Refining a nanobody against an alpha-glucosidase C-terminal domain

The surface this nanobody covers is a stretch of beta strands rich in tyrosines, bordered by loops and by a helical region that offers both greasy and charged side chains. It belongs to an alpha-glucosidase C-terminal domain-containing protein from Eubacteriales. All structures and binding outcomes described here come from computation, not from measurement.

Target sequence: MFLNKKLIELRKNEDVIAYGDYIQLLEDHPKVYAYERNYNGEKLLVINNFYGEECLVDLSKEIEGLENYNKSILISNYKDSTLDLLNLKLRPYESIVYKLEK

Starting nanobody: QVQLQESGGGLVQAGGSLRLSCAASGRTPPIYSMAWFRQTPGKEREFVAAIFFIEMGPLYADSVKGRLTISRGNAKNTVSLQMNVLKPDDTAVYYCAAGLRFSSPGPSYWGQGTQVTVSS

Co-folded model of the target and the binder:
């Protein structure tokens, strides 16, 4: 089984996961890969460092009005991932799912 | 422990197709994502494609967009990589990897790799 109880519950409770539109972000970045999902004013941001070195990312150019969102972390493979999306430092293989709400 | 087994590699002429599979077995803890990486001799492993099991939205490296497709496989606990319009530059050992929550640094499990060779 690829999913656990927590992941299944998130899928049930988050409309943006079920119905959100898909847009790939950071298309020019050589090592960091991201996409967003959008539904009814809510945004899911999935961002991944797929390499073994630290990468710095500024998402303000990818997401208009980024400062106007309330930000929270739904999933991370690190315990202490940052909410600072203007100076996002992704550690080796760091993978984060953010929820953005207005 | 999770064991990942790749299959489906081989020799193919440019423009051809291959389908890679990765099967997860053993004691399977919750897996958040699975990915394909590839490596040529003397170079670092590079990202190819990833799938996320909550919403199944894929991510692809720019060099493979439109040609490679990652998906859940037909068999239980498998993912696959459909590889179309293959180029000599796609020649590499392809590794399956699985990510677990709170797993750092990097993917928690790697397969042993399967060779893909694309002749001109």
């Amino acid at each position: 089984m690829f999913l656990n109880k927590k992941l299944i519950e998130l899928r049930k409770n988050e409309d943006v996961i079920a119905y959100g539109d898909y847009i790939q972000l950071l298309e020019d970045h050589p090592k960091v890969y991201a996409y967003e999902r959008n539904y009814n004013g809510e945004k899911l941001l999935v961002i991944n460092n797929f390499y073994g070195e630290e990468c710095l990312v500024d998402l303000s150019k990818e997401i208009e009005g980024l400062e106007n969102y309330n930000k929270s972390i739904l999933i991370s493979n690190y315990k202490d991932s940052t909410l600072d999306l203007l100076n996002l430092k992704l550690r080796p293989y760091e993978s984060i799912v953010y929820k953005l709400e207005k | 422990q999770v064991q990942l087994q790749e299959s489906g590699g081989g020799l193919v002429q440019a423009g051809g197709s291959l389908r890679l599979s990765c099967a997860a077995s053993g004691r399977t803890p919750p897996i958040y994502s699975m990915a394909w990486f590839r490596q040529t001799p003397g170079k670092e492993r590079e990202f190819v494609a990833a799938i996320f099991f909550i919403e199944m939205g894929p991510l692809y490296a720019d060099s493979v967009k439109g040609r490679l497709t990652i998906s859940r496989g037909n068999a239980k606990n498998t993912v696959s990589l459909q590889m179309n319009v293959l180029k000599p530059d796609d020649t590499a050992v392809y590794y399956c990897a699985a990510g677990l929550r709170f797993s750092s640094p990097g993917p928690s499990y790697w397969g042993q790799g399967t060779q893909v060779t694309v002749s001109s």

Residues are numbered sequentially along each chain, without an antibody numbering scheme. Of the nanobody's three binding loops, CDR1 lies near the target's N-terminus, CDR2 spreads across the strands and the neighboring helix, and CDR3 runs beside the loop containing target Asn77. Framework residues Phe37 and Phe47 add aromatic packing around target Phe50. Each step makes a pair of replacements in the nanobody and compares the result with the working design, meaning the best so far, initially the starting sequence.

Phe52Gly + Ser104Asp is predicted to diminish binding sharply. In the working design, Phe52 of CDR2 rests against target Tyr35, Val46 and Asn48, while Ser104 of CDR3 only brushes target Tyr78. The variant has no reliable modelled pose. Glycine removes an entire aromatic ring from the strand surface, which seems the likelier cause, though the new charge could contribute.

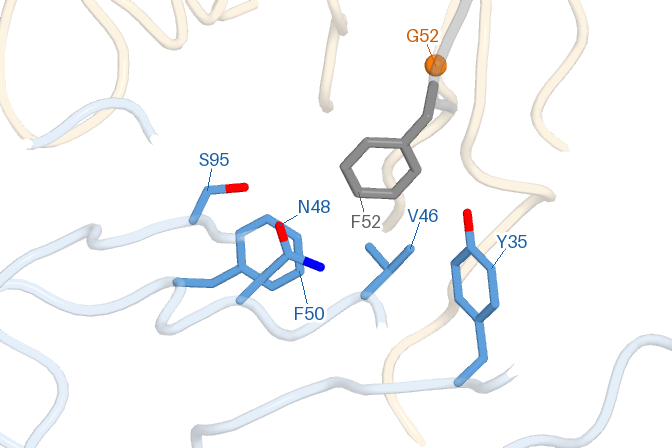
Phe52Gly near target Tyr35, Val46 and Asn48, with the old side chain gray, the new one orange and target residues blue. These views use one predicted model apiece and draw its polar contacts as dashes; a bond that most other predictions lack is treated as absent in the text.

With Pro29Ile + Leu59Phe, predicted binding also falls steeply, and the nanobody cannot be placed with confidence. Pro29 in CDR1 has no stable contact with the target, but Leu59 in CDR2 nestles among target Gln24, Tyr33, Ala34, Tyr35 and Phe50. A rigid ring may not fit that space, and losing proline may loosen CDR1.

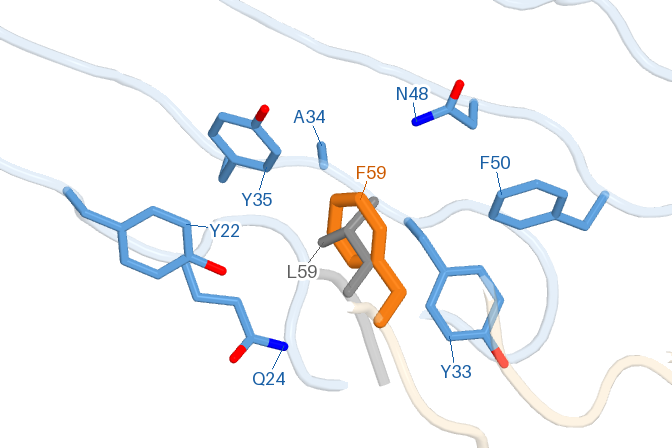
Leu59Phe among target Gln24, Tyr33, Ala34, Tyr35 and Phe50.

Ile54Glu + Leu100Gln is predicted to diminish binding. Ile54 of CDR2 lies against target Leu7, Arg11, Ile17 and Ile75, and its backbone hydrogen-bonds to Arg11; Leu100 of CDR3 merely grazes target Asn77. No dependable pose emerges. Despite the nearby arginine, this pocket is mostly hydrocarbon, so burying a carboxylate there is probably costly.

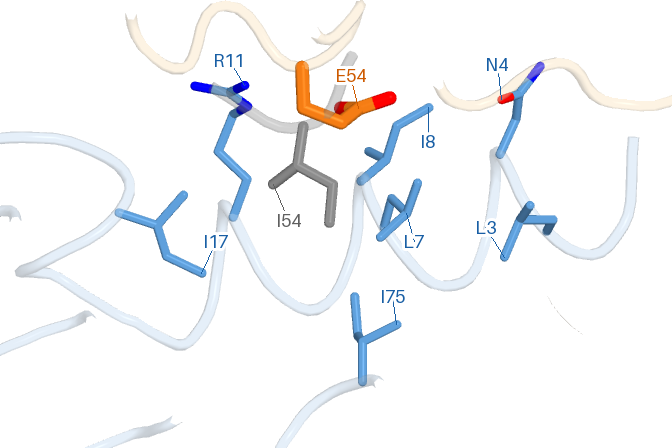
Ile54Glu with target Leu7, Arg11, Ile17 and Ile75.

Gly57Pro + Gly106Ser leaves predicted binding about the same. In CDR2, proline packs against target Tyr22 and Tyr35, where glycine hardly reached Tyr35. Ser106 in CDR3 stays in light contact with target Pro92 and Tyr93. Meanwhile, nanobody Phe52 loses its packing on Tyr35 and Val46, and nanobody Glu55 switches its salt bridge from target Arg37 to Arg11. Gains and losses appear to cancel, and the working design is unchanged.

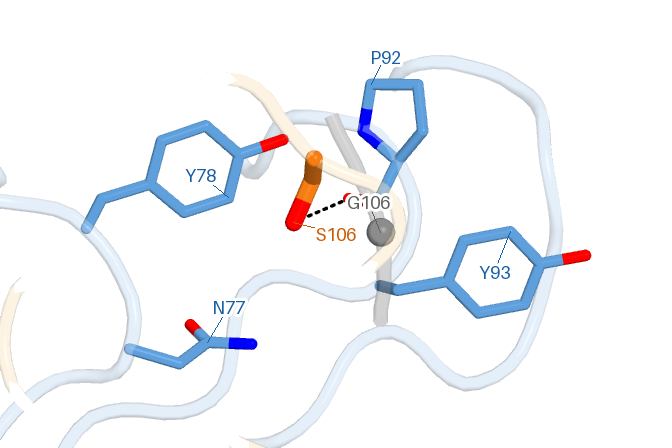
Gly106Ser near target Tyr78, Pro92 and Tyr93, with the old binder laid onto the new pose.

A large drop in binding is predicted for Ile54Gln + Ser103Gln, which yields no trustworthy pose. Glutamine is uncharged, yet still puts a polar group in the greasy pocket beside target Leu7 and Ile17. Ser103 in CDR3 forms a backbone-to-backbone hydrogen bond with target Asn77, an arrangement that a longer side chain might disturb.

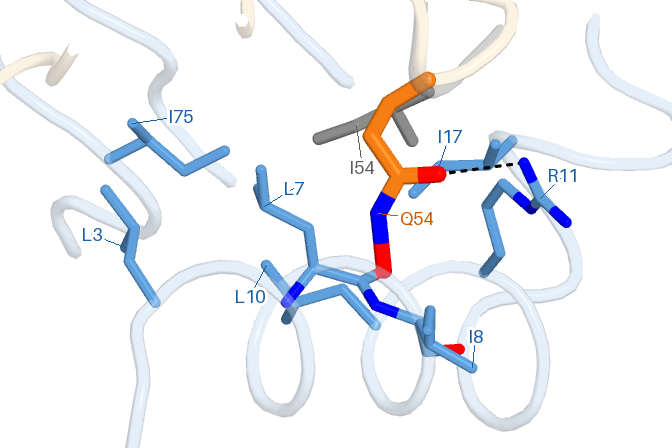
Ile54Gln with target Leu7, Leu10, Arg11 and Ile17.

Gly57Ala + Arg101Val is predicted to boost binding. Alanine's methyl group packs against target Tyr22 and Tyr35, which glycine could not do. In CDR3, valine lightly touches target Ile75 and Ser76, replacing an arginine that only skimmed the same stretch. Elsewhere, nanobody Tyr32 gains hydrogen bonds to target Ser95 and nanobody Trp110 meets target Tyr93, although Leu59 slips away from target Phe50. Small nonpolar groups plausibly suit both sites, but their contributions cannot be separated. Both replacements enter the working design.

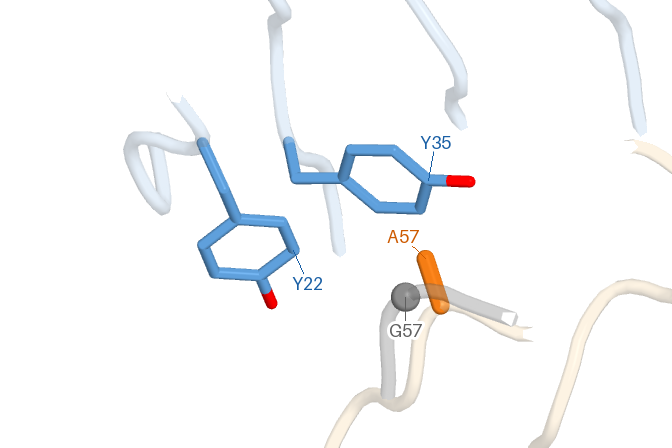
Gly57Ala beside target Tyr22 and Tyr35.

Against this updated design, Leu100Lys + Ser104Ala is predicted to diminish binding. Lysine, like leucine, scarcely contacts target Asn77, while alanine gains packing on target Tyr78. Farther away, nanobody Ala24 and Ile31 lose contact with target Phe2, and Tyr32 loses its bond to the backbone of target Ser95. The cost may be indirect, since contacts at the replaced positions do not explain it.

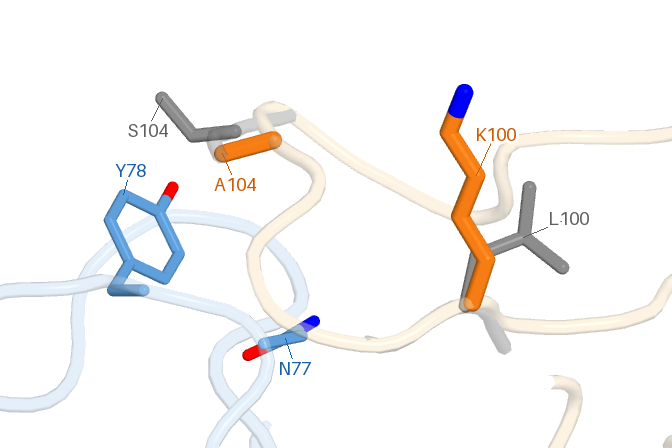
Ser104Ala and Leu100Lys near target Asn77 and Tyr78.

Predicted binding likewise declines with Phe53Gly + Pro107Leu. Phe53 in CDR2 only brushes target Leu7 and Arg11 in the working design, and glycine remains marginal. Leu107 in CDR3 keeps proline's packing on target Tyr93. However, nanobody Glu46 loses contact with target Tyr51, and nanobody Glu44 approaches the like-charged target Glu53. Both replacements give the backbone more freedom, which may let the loops shift unfavorably.

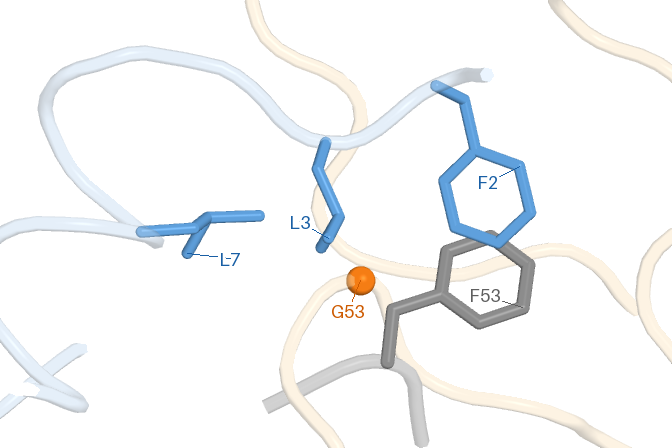
Phe53Gly near target Phe2, Leu3 and Leu7.

Tyr32Val + Ala57Leu is predicted to diminish binding greatly. Tyr32 of CDR1 spans target Leu7, Ile75, Asn77 and Ser95, hydrogen-bonding to both the backbone and side chain of Ser95. Valine reaches only target Asn4 and Leu7 and has no hydroxyl. Leu57 keeps target Tyr22 but trades Tyr35 for Arg37, suggesting that it is too large to sit where alanine does.

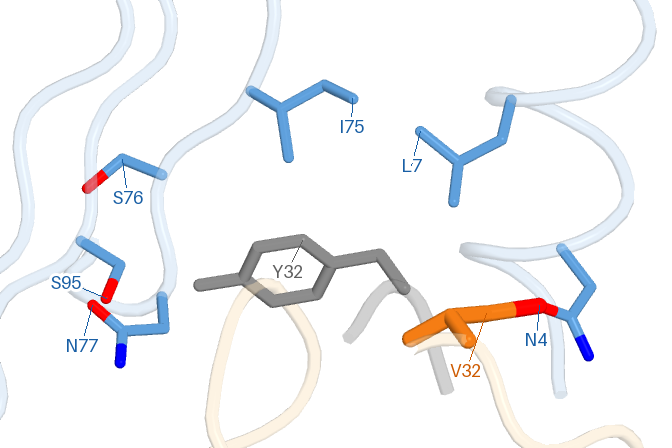
Tyr32Val with target Asn4, Leu7, Ile75, Asn77 and Ser95.

For Ile54Leu + Ser103Pro, the prediction is diminished binding. Leucine preserves the contacts isoleucine makes in the working design, packing on target Leu7, Leu10 and Ile17 and retaining the backbone bond to Arg11. Proline, which has no backbone amide hydrogen, loses the bond to target Asn77, and nanobody Tyr32 also parts from that residue. The contacts therefore point toward position 103 as the source of the loss.

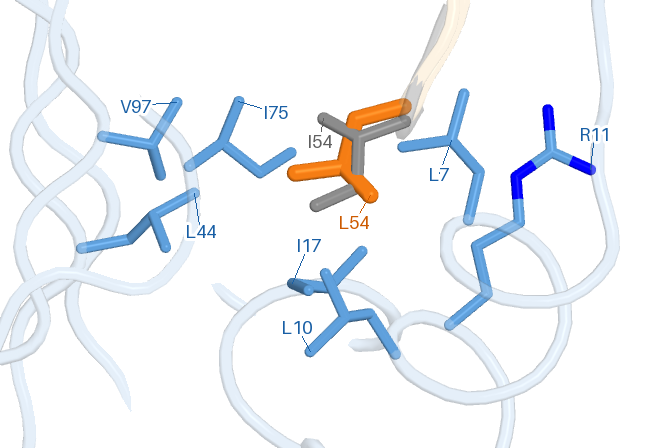
Ile54Leu with target Leu7, Leu10, Arg11 and Ile17.

Ile31Arg + Gly106Lys brings a steep fall in predicted binding and leaves the pose uncertain. Ile31 of CDR1 packs on target Phe2, while Gly106 passes close to target Asn77, Pro92 and Tyr93. Long, charged side chains could disrupt either site, by spoiling a hydrophobic contact at the first or crowding the second.

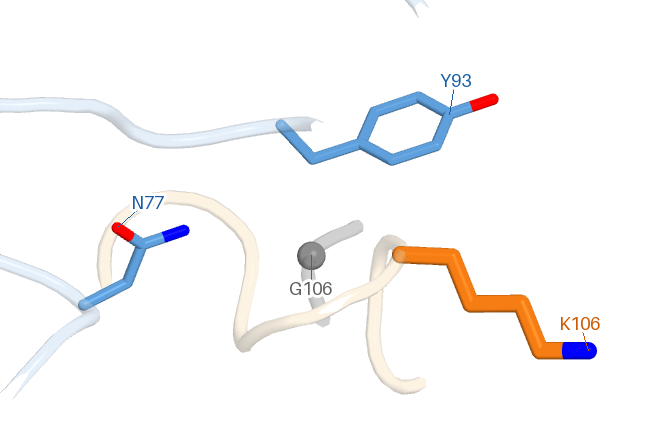
Gly106Lys near target Asn77 and Tyr93.

Ser103Gly + Pro107Val is also predicted to diminish binding severely, with no convincing pose. Glycine could in principle keep serine's backbone bond to target Asn77, and valine could take over proline's packing on target Tyr93. Together, though, they may leave CDR3 too flexible to hold those contacts in register.

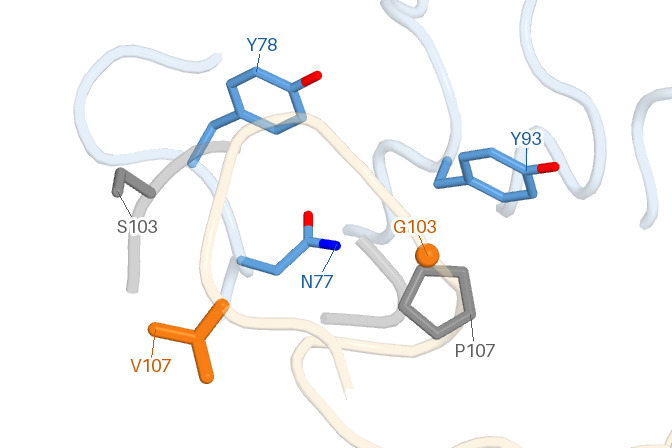
Ser103Gly and Pro107Val near target Asn77, Tyr78 and Tyr93, with the variant laid onto the earlier design's pose.

After Tyr32Asp + Gly106Glu, predicted binding is far weaker and no reliable complex is found. Aspartate exchanges the ring lying against target Leu7 and Ile75 for a short, charged group. Glutamate adds bulk beside target Pro92 and Tyr93. Variants carrying either charge at position 106 have now fared badly, so size may matter there more than sign.

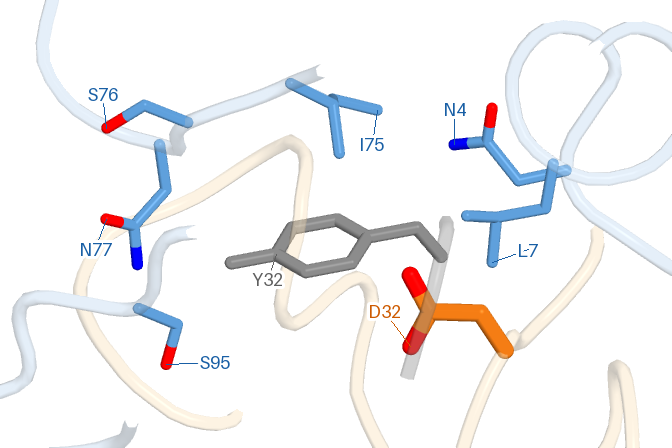
Tyr32Asp with target Leu7, Ile75, Asn77 and Ser95.

Met34Trp + Val101Gln is predicted to diminish binding substantially. Neither methionine nor tryptophan at CDR1 position 34 contacts the target consistently in this comparison. Glutamine gives up valine's light touch on target Ile75 and Ser76 and just reaches Asn77. Nanobody Ala24 and Ile31 lose target Phe2, and Tyr32 loses its bond to the Ser95 backbone, hinting that the bulky tryptophan displaces CDR1.

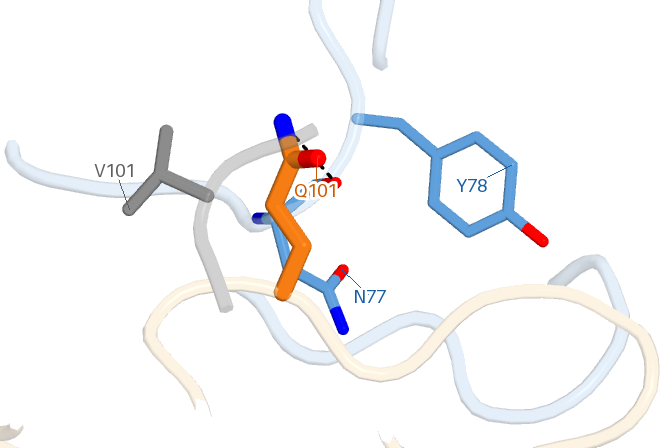
Val101Gln near target Asn77 and Tyr78, with the old binder laid onto the new pose.

Weaker binding is predicted for Tyr32Thr + Met56Trp. Threonine retains only target Leu7 from tyrosine's broad set of contacts; its hydroxyl apparently cannot reach Ser95. In CDR2, tryptophan grazes target Arg11, where methionine had no lasting contact. New packing of nanobody Val101 on target Ile75 and Phe102 on target Lys6 does not seem to compensate.

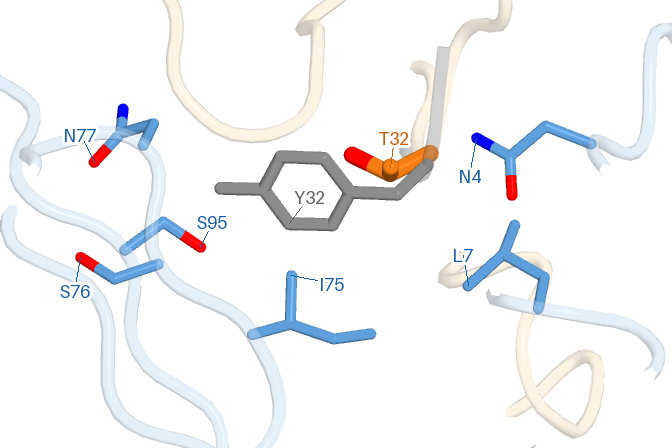
Tyr32Thr with target Leu7, Ile75, Asn77 and Ser95.

Phe102Tyr + Gly106Leu is predicted to diminish binding markedly. At CDR3 position 102, tyrosine packs on target Lys79, whereas phenylalanine only skims target Ser76, Asn77 and Tyr78. Leu106 loses glycine's light contacts with target Asn77, Pro92 and Tyr93 and just touches Tyr78. Since tyrosine gains packing, a bulky residue at 106 is the more plausible problem.

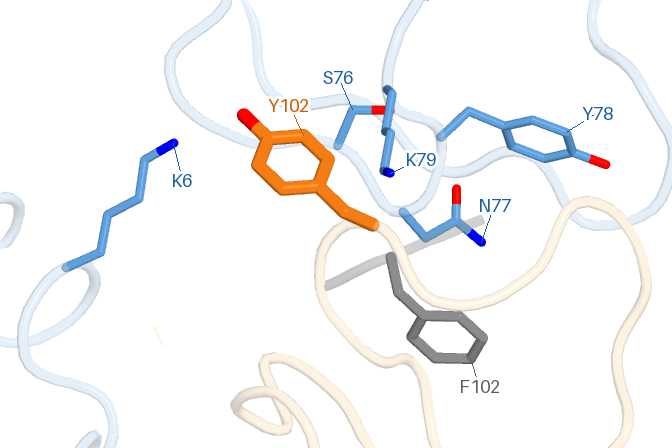
Phe102Tyr with target Ser76, Asn77, Tyr78 and Lys79.

Glu55Asp + Phe102Trp is predicted to boost binding greatly. Though shorter, aspartate in CDR2 keeps glutamate's hydrogen bond to target Tyr35, its salt bridge with Arg37 and its packing on both. Tryptophan turns phenylalanine's glancing contact into packing on target Tyr78 and Lys79, and adds a backbone-to-backbone hydrogen bond with Ser76. Nanobody Leu59 gains target Ala34, while contacts from Ala24 and Ile31 to target Phe2 and from Ile54 to target Leu10 fade. The broad indole ring is an appealing explanation, but neither replacement is tested alone. Both are carried forward.

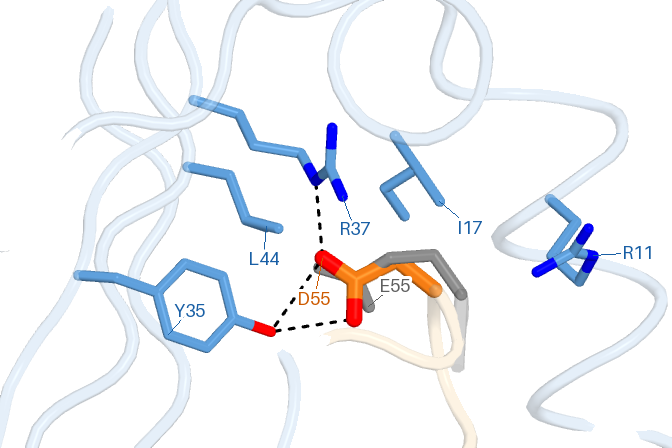
Glu55Asp with target Arg11, Tyr35 and Arg37.

The best design overall thus carries Glu55Asp + Gly57Ala + Arg101Val + Phe102Trp. It is predicted to bind far better than the starting nanobody, and its interface is modelled with confidence.

Final nanobody: QVQLQESGGGLVQAGGSLRLSCAASGRTPPIYSMAWFRQTPGKEREFVAAIFFIDMAPLYADSVKGRLTISRGNAKNTVSLQMNVLKPDDTAVYYCAAGLVWSSPGPSYWGQGTQVTVSS

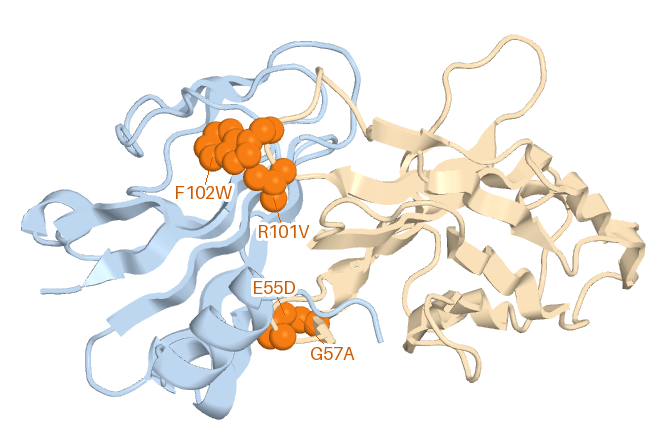
The whole final complex, with the target pale blue, the binder pale orange and side chains that differ from the start as orange spheres.

For this target, the predictions favor a closely fitted, largely hydrophobic CDR2. That means an aromatic Phe52 over target Tyr35 and Val46, a branched aliphatic residue at 54 against target Leu7 and Ile17, a compact one at 57 beside target Tyr22, and Leu59 beside target Tyr33. An acid at 55 pairs with target Arg37 and Tyr35. Framework Phe37 and Phe47 cover the aromatic patch around target Phe50.

In CDR1, they favor the long ring of Tyr32 against target Leu7 and Ile75; in the final model it hydrogen-bonds to target Asn4 instead of Ser95. In CDR3, they favor valine at 101, tryptophan at 102 against target Tyr78 and Lys79, Ser103 pairing with the backbone of target Asn77, and Pro107 on target Tyr93.

The predictions argue against polar residues at 54, short side chains at 32, bulk at 57 or 106, and changes that loosen or distort CDR3 at 103 and 107. Because every step pairs two replacements, each of these preferences is an inference from contacts and recurring patterns.